Client: The target is an FHA domain-containing protein from Trebouxiophyceae.

Target sequence: MEQENEPARANEVERGQQPQEEKPKGPDTIRLEAIAGPCTGSSYSKPGLQQLTVGRTRVSKLHIKDPSVSERHARISWNGEAWEVEDLGSSNGTLVNGSKLEGGGPAVTLKDGDVIQFGEESQLRVEITPVPNESVTVEEFLEAECHRLVQRLRGRAEQLANKLGADWAAEKAAMLACA

Starting binder: NLDRKFMPILIRIRRAVESGDEEEAEAARREAIRVVREAYRSSSRGERRRVLELGRRLFAFEALAIEVLKEENQ

Here is the predicted structure of the unmutated complex.
Amino acid sequence: MEQENEPARANEVERGQQPQEEKPKGPDTIRLEAIAGPCTGSSYSKPGLQQLTVGRTRVSKLHIKDPSVSERHARISWNGEAWEVEDLGSSNGTLVNGSKLEGGGPAVTLKDGDVIQFGEESQLRVEITPVPNESVTVEEFLEAECHRLVQRLRGRAEQLANKLGADWAAEKAAMLACA
Amino acid sequence: NLDRKFMPILIRIRRAVESGDEEEAEAARREAIRVVREAYRSSSRGERRRVLELGRRLFAFEALAIEVLKEENQ
């Protein structure tokens, strides 16, 4: 259930604004990690795309196997400066940090660390990694990236430790019940 | 400029991790070897210490990337 497929240039970007004075880069890298709901632990990323459809089936770039998620639930798009999420008229709604989006309404800007809820249970944490600017040295980039990866490994180790502890607690309880 | 030579491979490695793509990470590892070799050959004597240190850090980053992918793709 972890497989995320390329490619997706199905949707066109609707933009009707003038370029900013400074030349924006992008898109920044976006990754989503399910932290609650049926898909907890899954991660979703499609680098290089500016638009990611969200839905219950594999038609969507981010397919979330949750019955409460609509087939065409939401769209996550790069607007030239930031990532945004737009609810496409879903049945059970989309929340960003607990605030419900208007179906078919304006997109809401996403920031690193935001939590999006699709449907009734599926909560995904947003991770946004900026495209490096010209002032970042390769040494600074390496230090930050290595630190981030170490923290991700530490988190996985903690998950394993917690699971092993829970398994032992269940085994111990079963043993005591049979005594 | 070493920043210009190294930054593309660093971004490629980050992208491989974010997409969960172990094959791309391995391809990036092979490219990283070429980047370090070429940077070493083309650098002045005074810059070669920096190239070797960047190479060491780059391969540590590669190793972390591969380990994360192994853990998350299980």
């Amino acid at each position: 259930m972890e497989q995320e497929n390329e490619p997706a240039r199905a949707n066109e970007v609707e933009r009707g604004q003038q370029p900013q004075e400074e030349k924006p880069k992008g898109p920044d890298t976006i990754r989503l990690e399910a932290i609650a709901g049926p898909c907890t632990g899954s991660s979703y990323s499609k680098p290089g795309l500016q638009q990611l459809t969200v839905g219950r089936t594999r038609v969507s770039k981010l397919h979330i196997k949750d019955p409460s998620v609509s087939e065409r639930h939401a769209r996550i798009s790069w607007n030239g400066e930031a990532w945004e999420v737009e609810d496409l008229g879903s049945s059970n709604g989309t929340l960003v940090n607990g605030s419900k989006l208007e179906g078919g309404g304006p997109a809401v800007t996403l920031k690193d660390g935001d939590v999006i809820q699709f449907g009734e249970e599926s909560q995904l944490r947003v991770e946004i990694t900026p495209v490096p600017n010209e002032s970042v040295t390769v040494e600074e980039f390496l230090e930050a990236e290595c630190h981030r990866l170490v923290q991700r490994l530490r988190g996985r180790a903690e998950q394993l430790a917690n699971k092993l502890g829970a398994d032992w607690a269940a085994e111990k309880a079963a043993m005591l019940a049979c005594a | 400029n070493l920043d210009r030579k190294f930054m593309p491979i660093l971004i490629r490695i980050r992208r491989a991790v974010e997409s969960g793509d172990e094959e791309e990470a391995e391809a990036a590892r092979r490219e990283a070897i070429r980047v370090v070799r070429e940077a070493y050959r083309s650098s002045s004597r005074g810059e070669r210490r920096r190239v070797l240190e960047l190479g060491r850090r780059l391969f540590a980053f590669e190793a972390l990337a591969i380990e994360v992918l192994k853990e998350e793709n299980q």

Consultant: All structures and effects here are computed predictions, with no binding measured.

Client: The first design replaces binder residues E to Q at position 18, L to R at 54 and E to Q at 72. Rate it as positive, negative or null for predicted affinity.

Consultant: Strongly negative, most likely. Originally, binder E18 forms a salt bridge with target R152, E72 pairs with target R31 and R152, and L54 rests against target V138 and E139. No reliable pose emerges, so lost charge pairing is only a possible cause. The start remains the current lead.

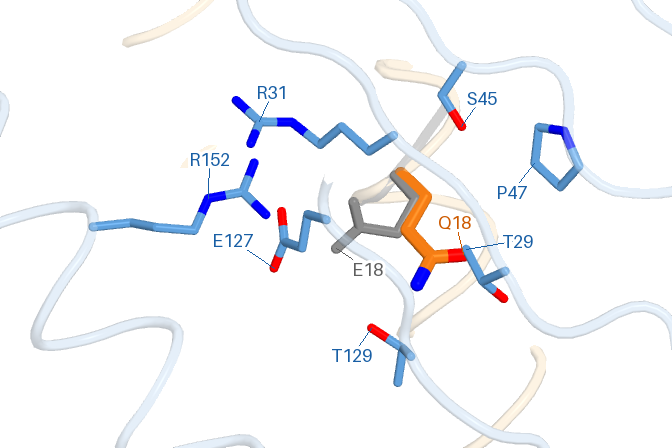
E to Q at position 18, overlaid on the earlier pose near target T29, E127 and R152, with the old side chain gray, the new orange and target residues blue. Only one of the repeated predictions is pictured each time, with dashes for its possible hydrogen bonds; only those that persist from model to model count as bonds in the text.

Client: State whether D to K at position 3 with V to I at 68 is favourable or unfavourable for binding.

Consultant: Unfavourable, as modelled. Binder D3 hydrogen-bonds to the target backbone at V138, whereas K3 reaches it at N133, E134 and V136. Binder I68 adds contact with target R152, which loses its salt bridge to binder E18. Either replacement could be responsible.

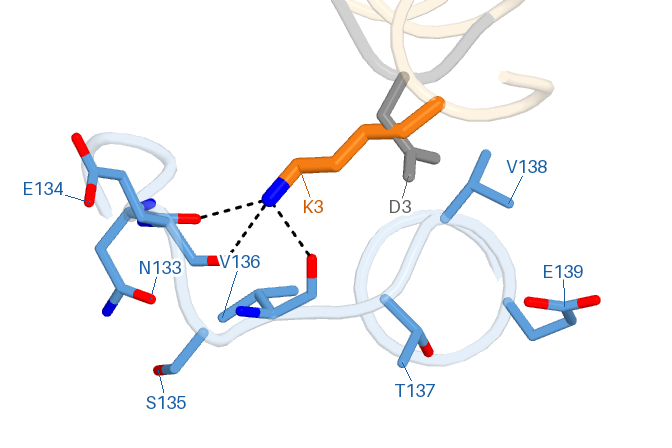
D to K at position 3, beside target N133, E134, V136 and V138.

Client: If you tried E to K at position 18 with A to G at 65, what would you anticipate for binding?

Consultant: A predicted decline. Lysine may repel target R152, and glycine may loosen the helix where binder A65 grazes target L149. The pose is too uncertain to confirm either idea.

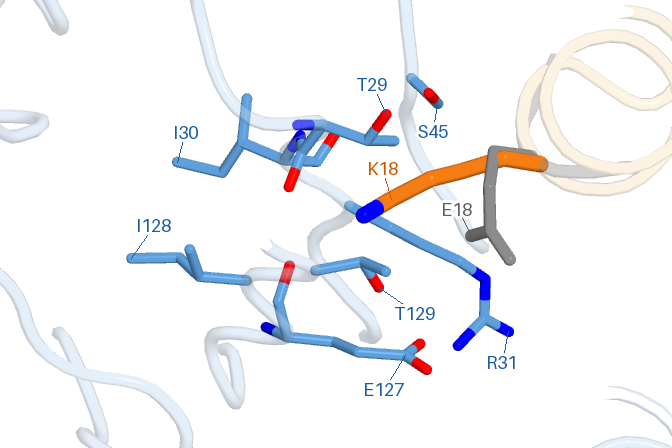
E to K at position 18, overlaid on the earlier pose near target T29, R31 and E127.

Client: How would you rate R to A at position 49, F to R at 59 and E to A at 71?

Consultant: Positive for predicted affinity, so this becomes the current lead. Binder positions 49 and 59 have no lasting target contact before or after. Position 71 stops touching target L153 but keeps its backbone hydrogen bond to target R156, while binder D3 gains contact with target T137. These shifts do not clearly explain the gain.

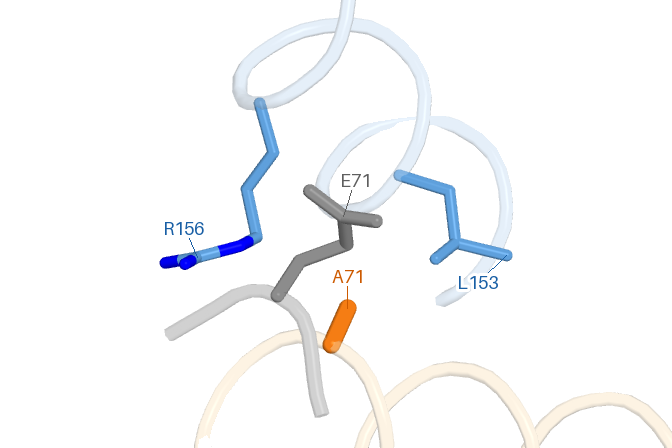
E to A at position 71, beside target L153 and R156.

Client: Is L to F at position 54, with R to I at 57 and A to V at 65, favourable or unfavourable?

Consultant: Very unfavourable in the prediction, with no dependable pose. Binder L54 sits against target V138 and E139, while R57 and A65 only skim the target. A rigid ring may fit poorly there, and beta-branched isoleucine and valine may weaken the helix.

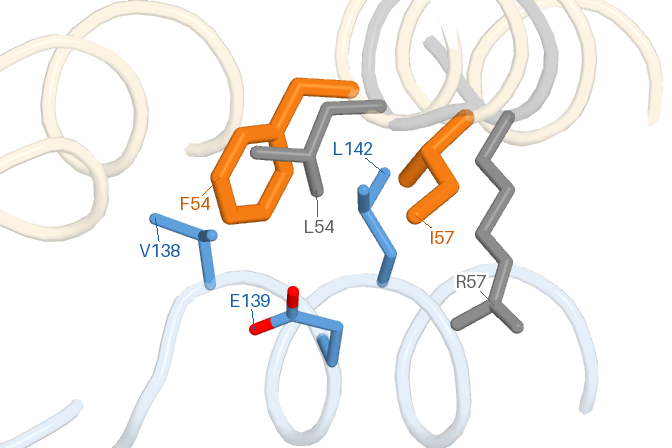
L to F at position 54 and R to I at 57, overlaid on the earlier pose near target V138, E139 and L142.

Client: What would you anticipate from R to Y at position 4, L to Y at 54 and R to Y at 57?

Consultant: A large decline in predicted binding. Binder R4 has no stable target contact to lose, but rings at 54 and 57 might crowd target V138, E139 and L142. That is tentative, since the binder cannot be placed reliably.

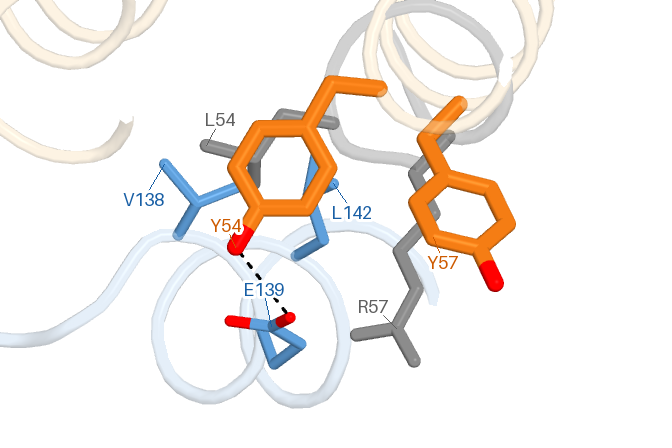
L to Y at position 54 and R to Y at 57, beside target V138, E139 and L142.

Client: Rate D to N at position 3 with L to I at 10.

Consultant: Null for predicted affinity, so the current lead stays. Binder N3 keeps the hydrogen bond to the target's V138 backbone and adds one at V136. Binder I10 retains target F141 and L142 but loses V138. Gains and losses may cancel.

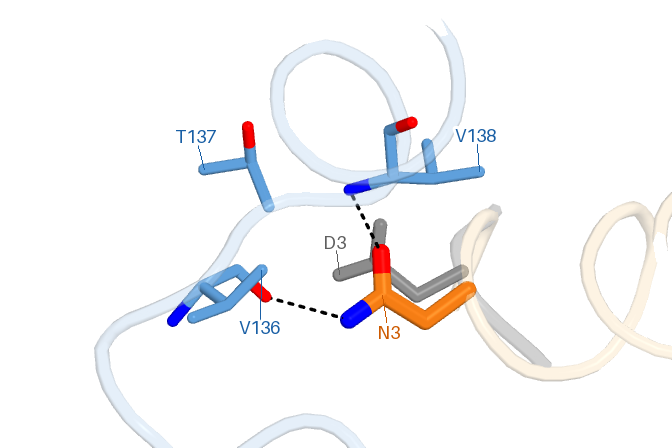
D to N at position 3, with the old binder overlaid on the new pose, near target V136, T137 and V138.

Client: State whether D to R at position 3 with F to L at 6 is favourable or unfavourable.

Consultant: Favourable, as modelled, and both join the current lead. Binder D3 lies near the similarly charged target E139. R3 removes that pairing, touches target E134 and hydrogen-bonds to the target backbone at N133 and V136. Binder L6 keeps contact with target V138, while E18 and S19 gain target P47. Arginine plausibly suits this acidic loop, though its contribution is not isolated.

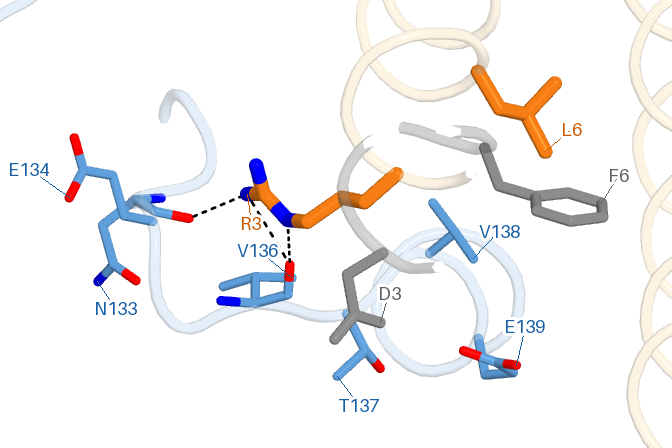
D to R at position 3 and F to L at 6, beside target N133, E134, V136 and V138.

Client: If you tried M to I at position 7 with L to M at 10, what would you expect?

Consultant: A steep decline in modelled binding. Both binder positions keep target F141 but lose V138, and binder R14 no longer lies against target F141 and E145. This hydrophobic patch seems sensitive to side-chain shape.

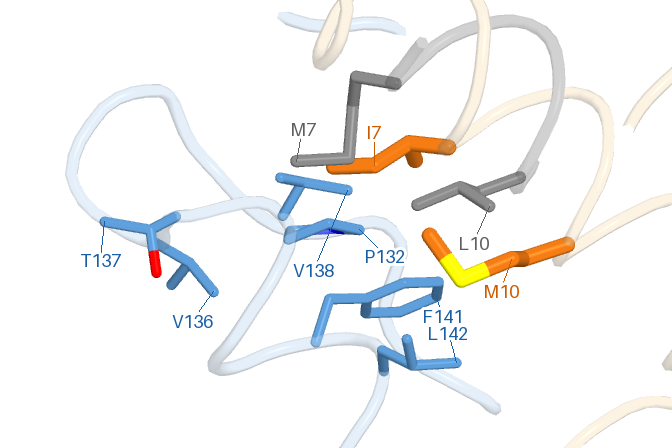
M to I at position 7 and L to M at 10, beside target P132, V138, F141 and L142.

Client: Positive, negative or null: F to Y at position 61 with V to A at 68?

Consultant: Null, by the prediction, so neither is kept. Binder Y61 retains the ring's contacts, adds target C146 and hydrogen-bonds to target E145. Binder V68 nestles against target L149, R152 and L153, whereas A68 scarcely reaches that helix, perhaps offsetting any gain.

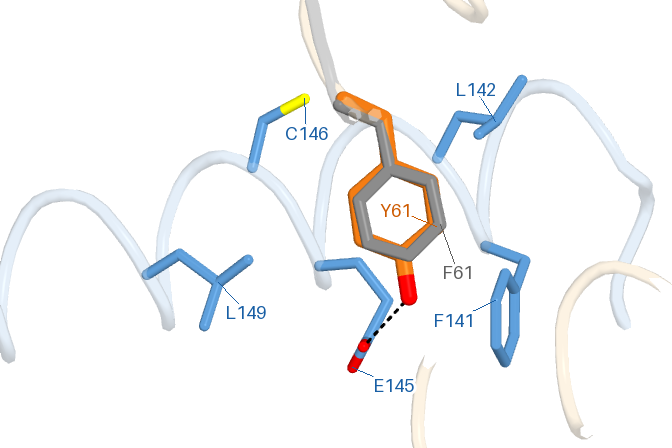
F to Y at position 61, beside target L142, E145, C146 and L149.

Client: Is R to D at position 14, with E to H at 18 and L to M at 54, favourable or unfavourable?

Consultant: Strongly unfavourable for predicted binding. Binder R14 pairs with target E145 and hydrogen-bonds to the target's P130 backbone; D14 instead puts a negative charge near E145. Binder H18 bonds to target T129 but gives up salt bridges to R148 and R152. Binder M54 keeps leucine's contacts, so lost charge pairing is the likelier cause.

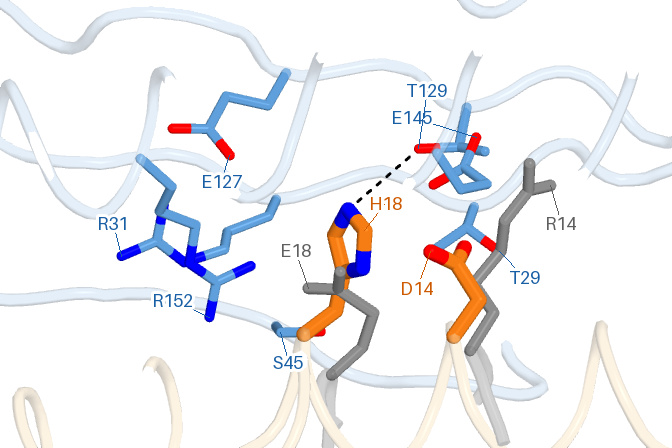
E to H at position 18 and R to D at 14, beside target T29, T129, E145 and R152.

Client: What would you anticipate from V to R at position 17, V to F at 68 and E to K at 72?

Consultant: A large predicted decline. Binder position 17 only brushes the target either way, and F68 keeps valine's partners. Binder K72 loses the salt bridge to target R152 and contact with R156, suggesting that a positive charge suits this basic patch poorly.

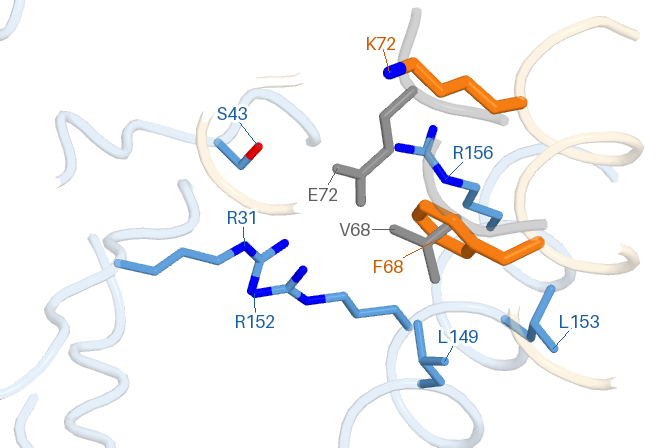
V to F at position 68 and E to K at 72, beside target L149, R152, L153 and R156.

Client: Rate R to Y at position 3, L to I at 10 and E to L at 18.

Consultant: Strongly negative for predicted affinity. Binder Y3 loses the hydrogen bond to target V136, I10 loses target V138, and L18 cannot form salt bridges with target R148 and R152. I10 also appears in a neutral design, which points tentatively to the other replacements.

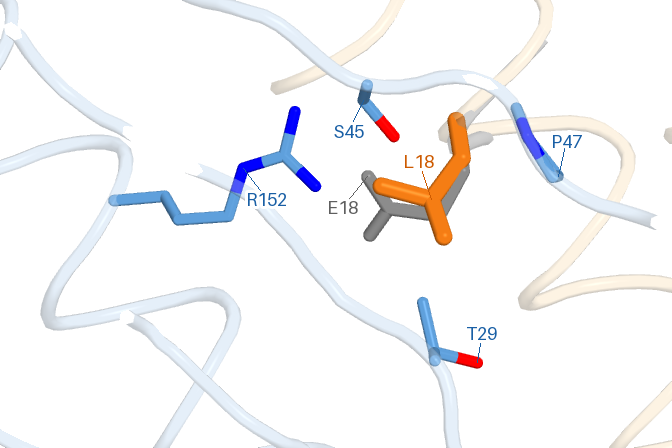
E to L at position 18, with the old binder overlaid on the new pose, near target T29, P47 and R152.

Client: Favourable or unfavourable: R to L at position 3 with E to Y at 72?

Consultant: Very unfavourable, as computed. Binder L3 touches target V138 and F141, but its side chain cannot hydrogen-bond to the loop. Binder Y72 trades the salt bridge with target R152 for packing and a bond to its backbone. The new contacts apparently do not compensate.

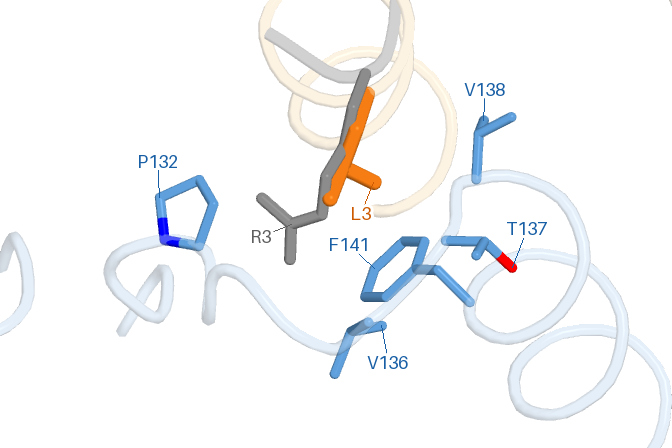
R to L at position 3, with the old binder overlaid on the new pose, near target V136, V138 and F141.

Client: If you tried E to Y at position 18 with L to I at 64, what would follow?

Consultant: A decline in expected binding. Binder Y18 hydrogen-bonds to target T129 and R148 but lacks glutamate's salt bridges. Binder I64 keeps target L149 and V150 while losing C146. Either loss could matter.

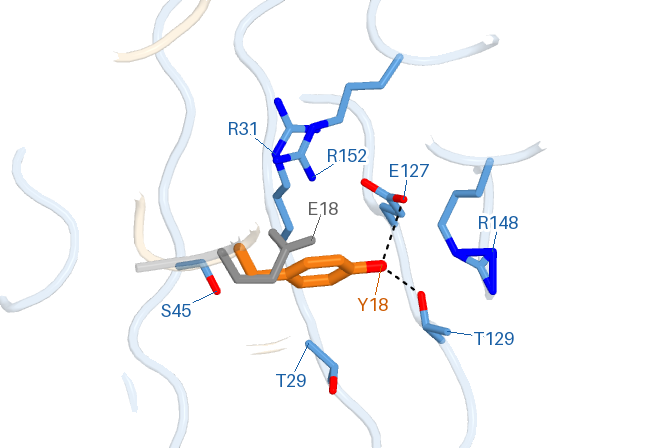
E to Y at position 18, beside target T29, R31, T129 and R148.

Client: How would you rate A to V at position 60 with E to D at 72?

Consultant: Null for predicted affinity, leaving the current lead unchanged. Binder position 60 just grazes target C146 in either form. The shorter binder D72 loses target R156 but still pairs with R152, so charge may matter more than length.

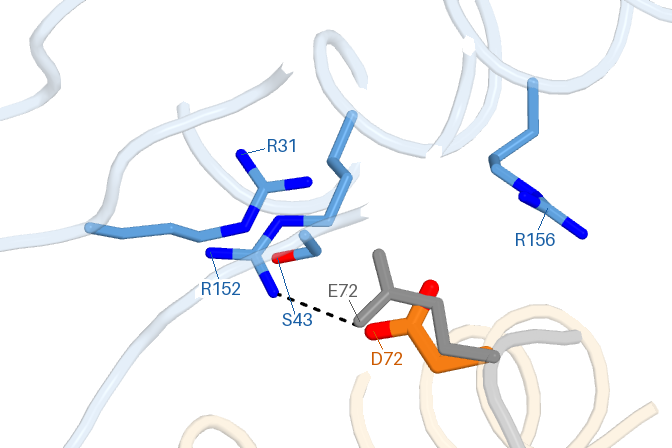
E to D at position 72, beside target R152 and R156.

Client: State whether S to N at position 19, R to M at 57 and A to N at 65 are favourable or unfavourable together.

Consultant: Unfavourable, as modelled. Binder N19 and N65 keep similar contacts, and M57 adds target E139 and E143 to L142. Elsewhere, binder R14, E18 and V68 lose packing against target E145, P47 and R152, respectively. The replaced residues' own contacts do not explain the decline.

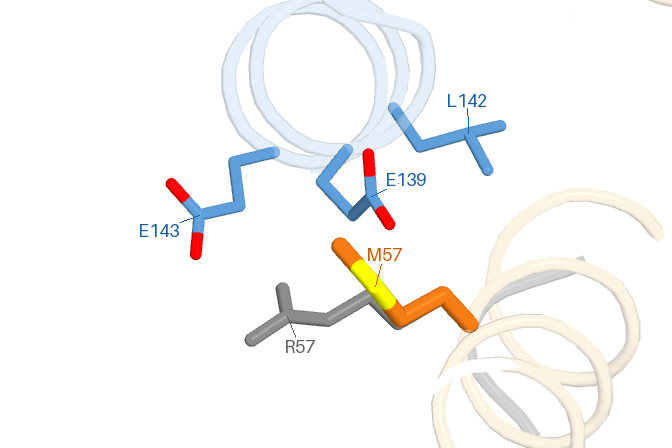
R to M at position 57, beside target E139, L142 and E143.

Client: What would you anticipate from R to L at position 14, E to R at 18 and L to I at 58?

Consultant: A large decline in predicted binding. Binder L14 loses the salt bridge to target E145 and the hydrogen bond to P130. Binder R18 finds target D112 but sits near the positive R152, formerly a partner. Those changes probably outweigh binder I58's closer contact with target L142.

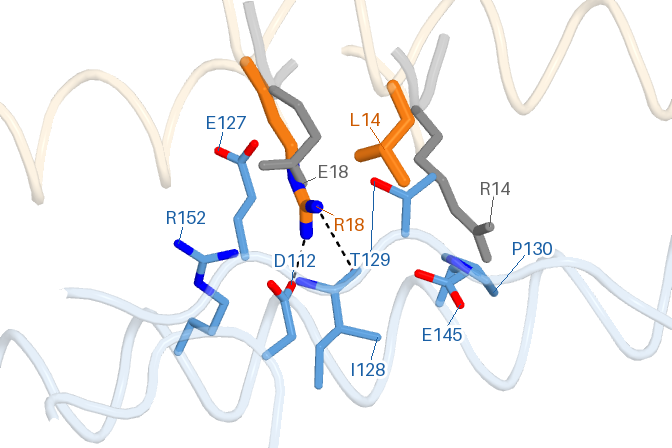
E to R at position 18 and R to L at 14, beside target D112, P130, E145 and R152.

Client: Which design is best overall?

Consultant: The current lead, predicted to be far better than the start. It carries D to R at position 3, F to L at 6, R to A at 49, F to R at 59 and E to A at 71, and its interface is modelled with confidence.

Final binder: NLRRKLMPILIRIRRAVESGDEEEAEAARREAIRVVREAYRSSSRGERARVLELGRRLRAFEALAIEVLKAENQ

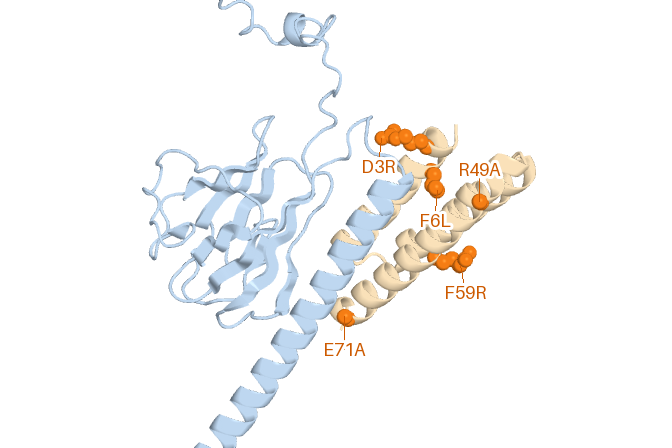
The whole final complex, with the target pale blue, the binder pale orange and side chains that differ from the start as orange spheres.

Client: What does this target want from a binder?

Consultant: The predictions favour hydrophobic packing bordered by matched charges. On the binder's first helix, L6, M7, L10 and I11 cover the patch around target V138 and F141. On its third helix, L54, F61, L64 and V68 follow the target helix from V138 to L153.

Around these, they favour arginine at binder position 3 for the target loop's backbone, arginine at 14 for target E145, glutamate at 18 for target R148 and R152, and an acidic side chain at 72 for target R152.

They argue against removing or reversing the charges at binder positions 14, 18 and 72, putting aromatic rings or arginine at 54, and reshaping 7 and 10 together. Every design combines replacements, so each single-position preference remains an inference.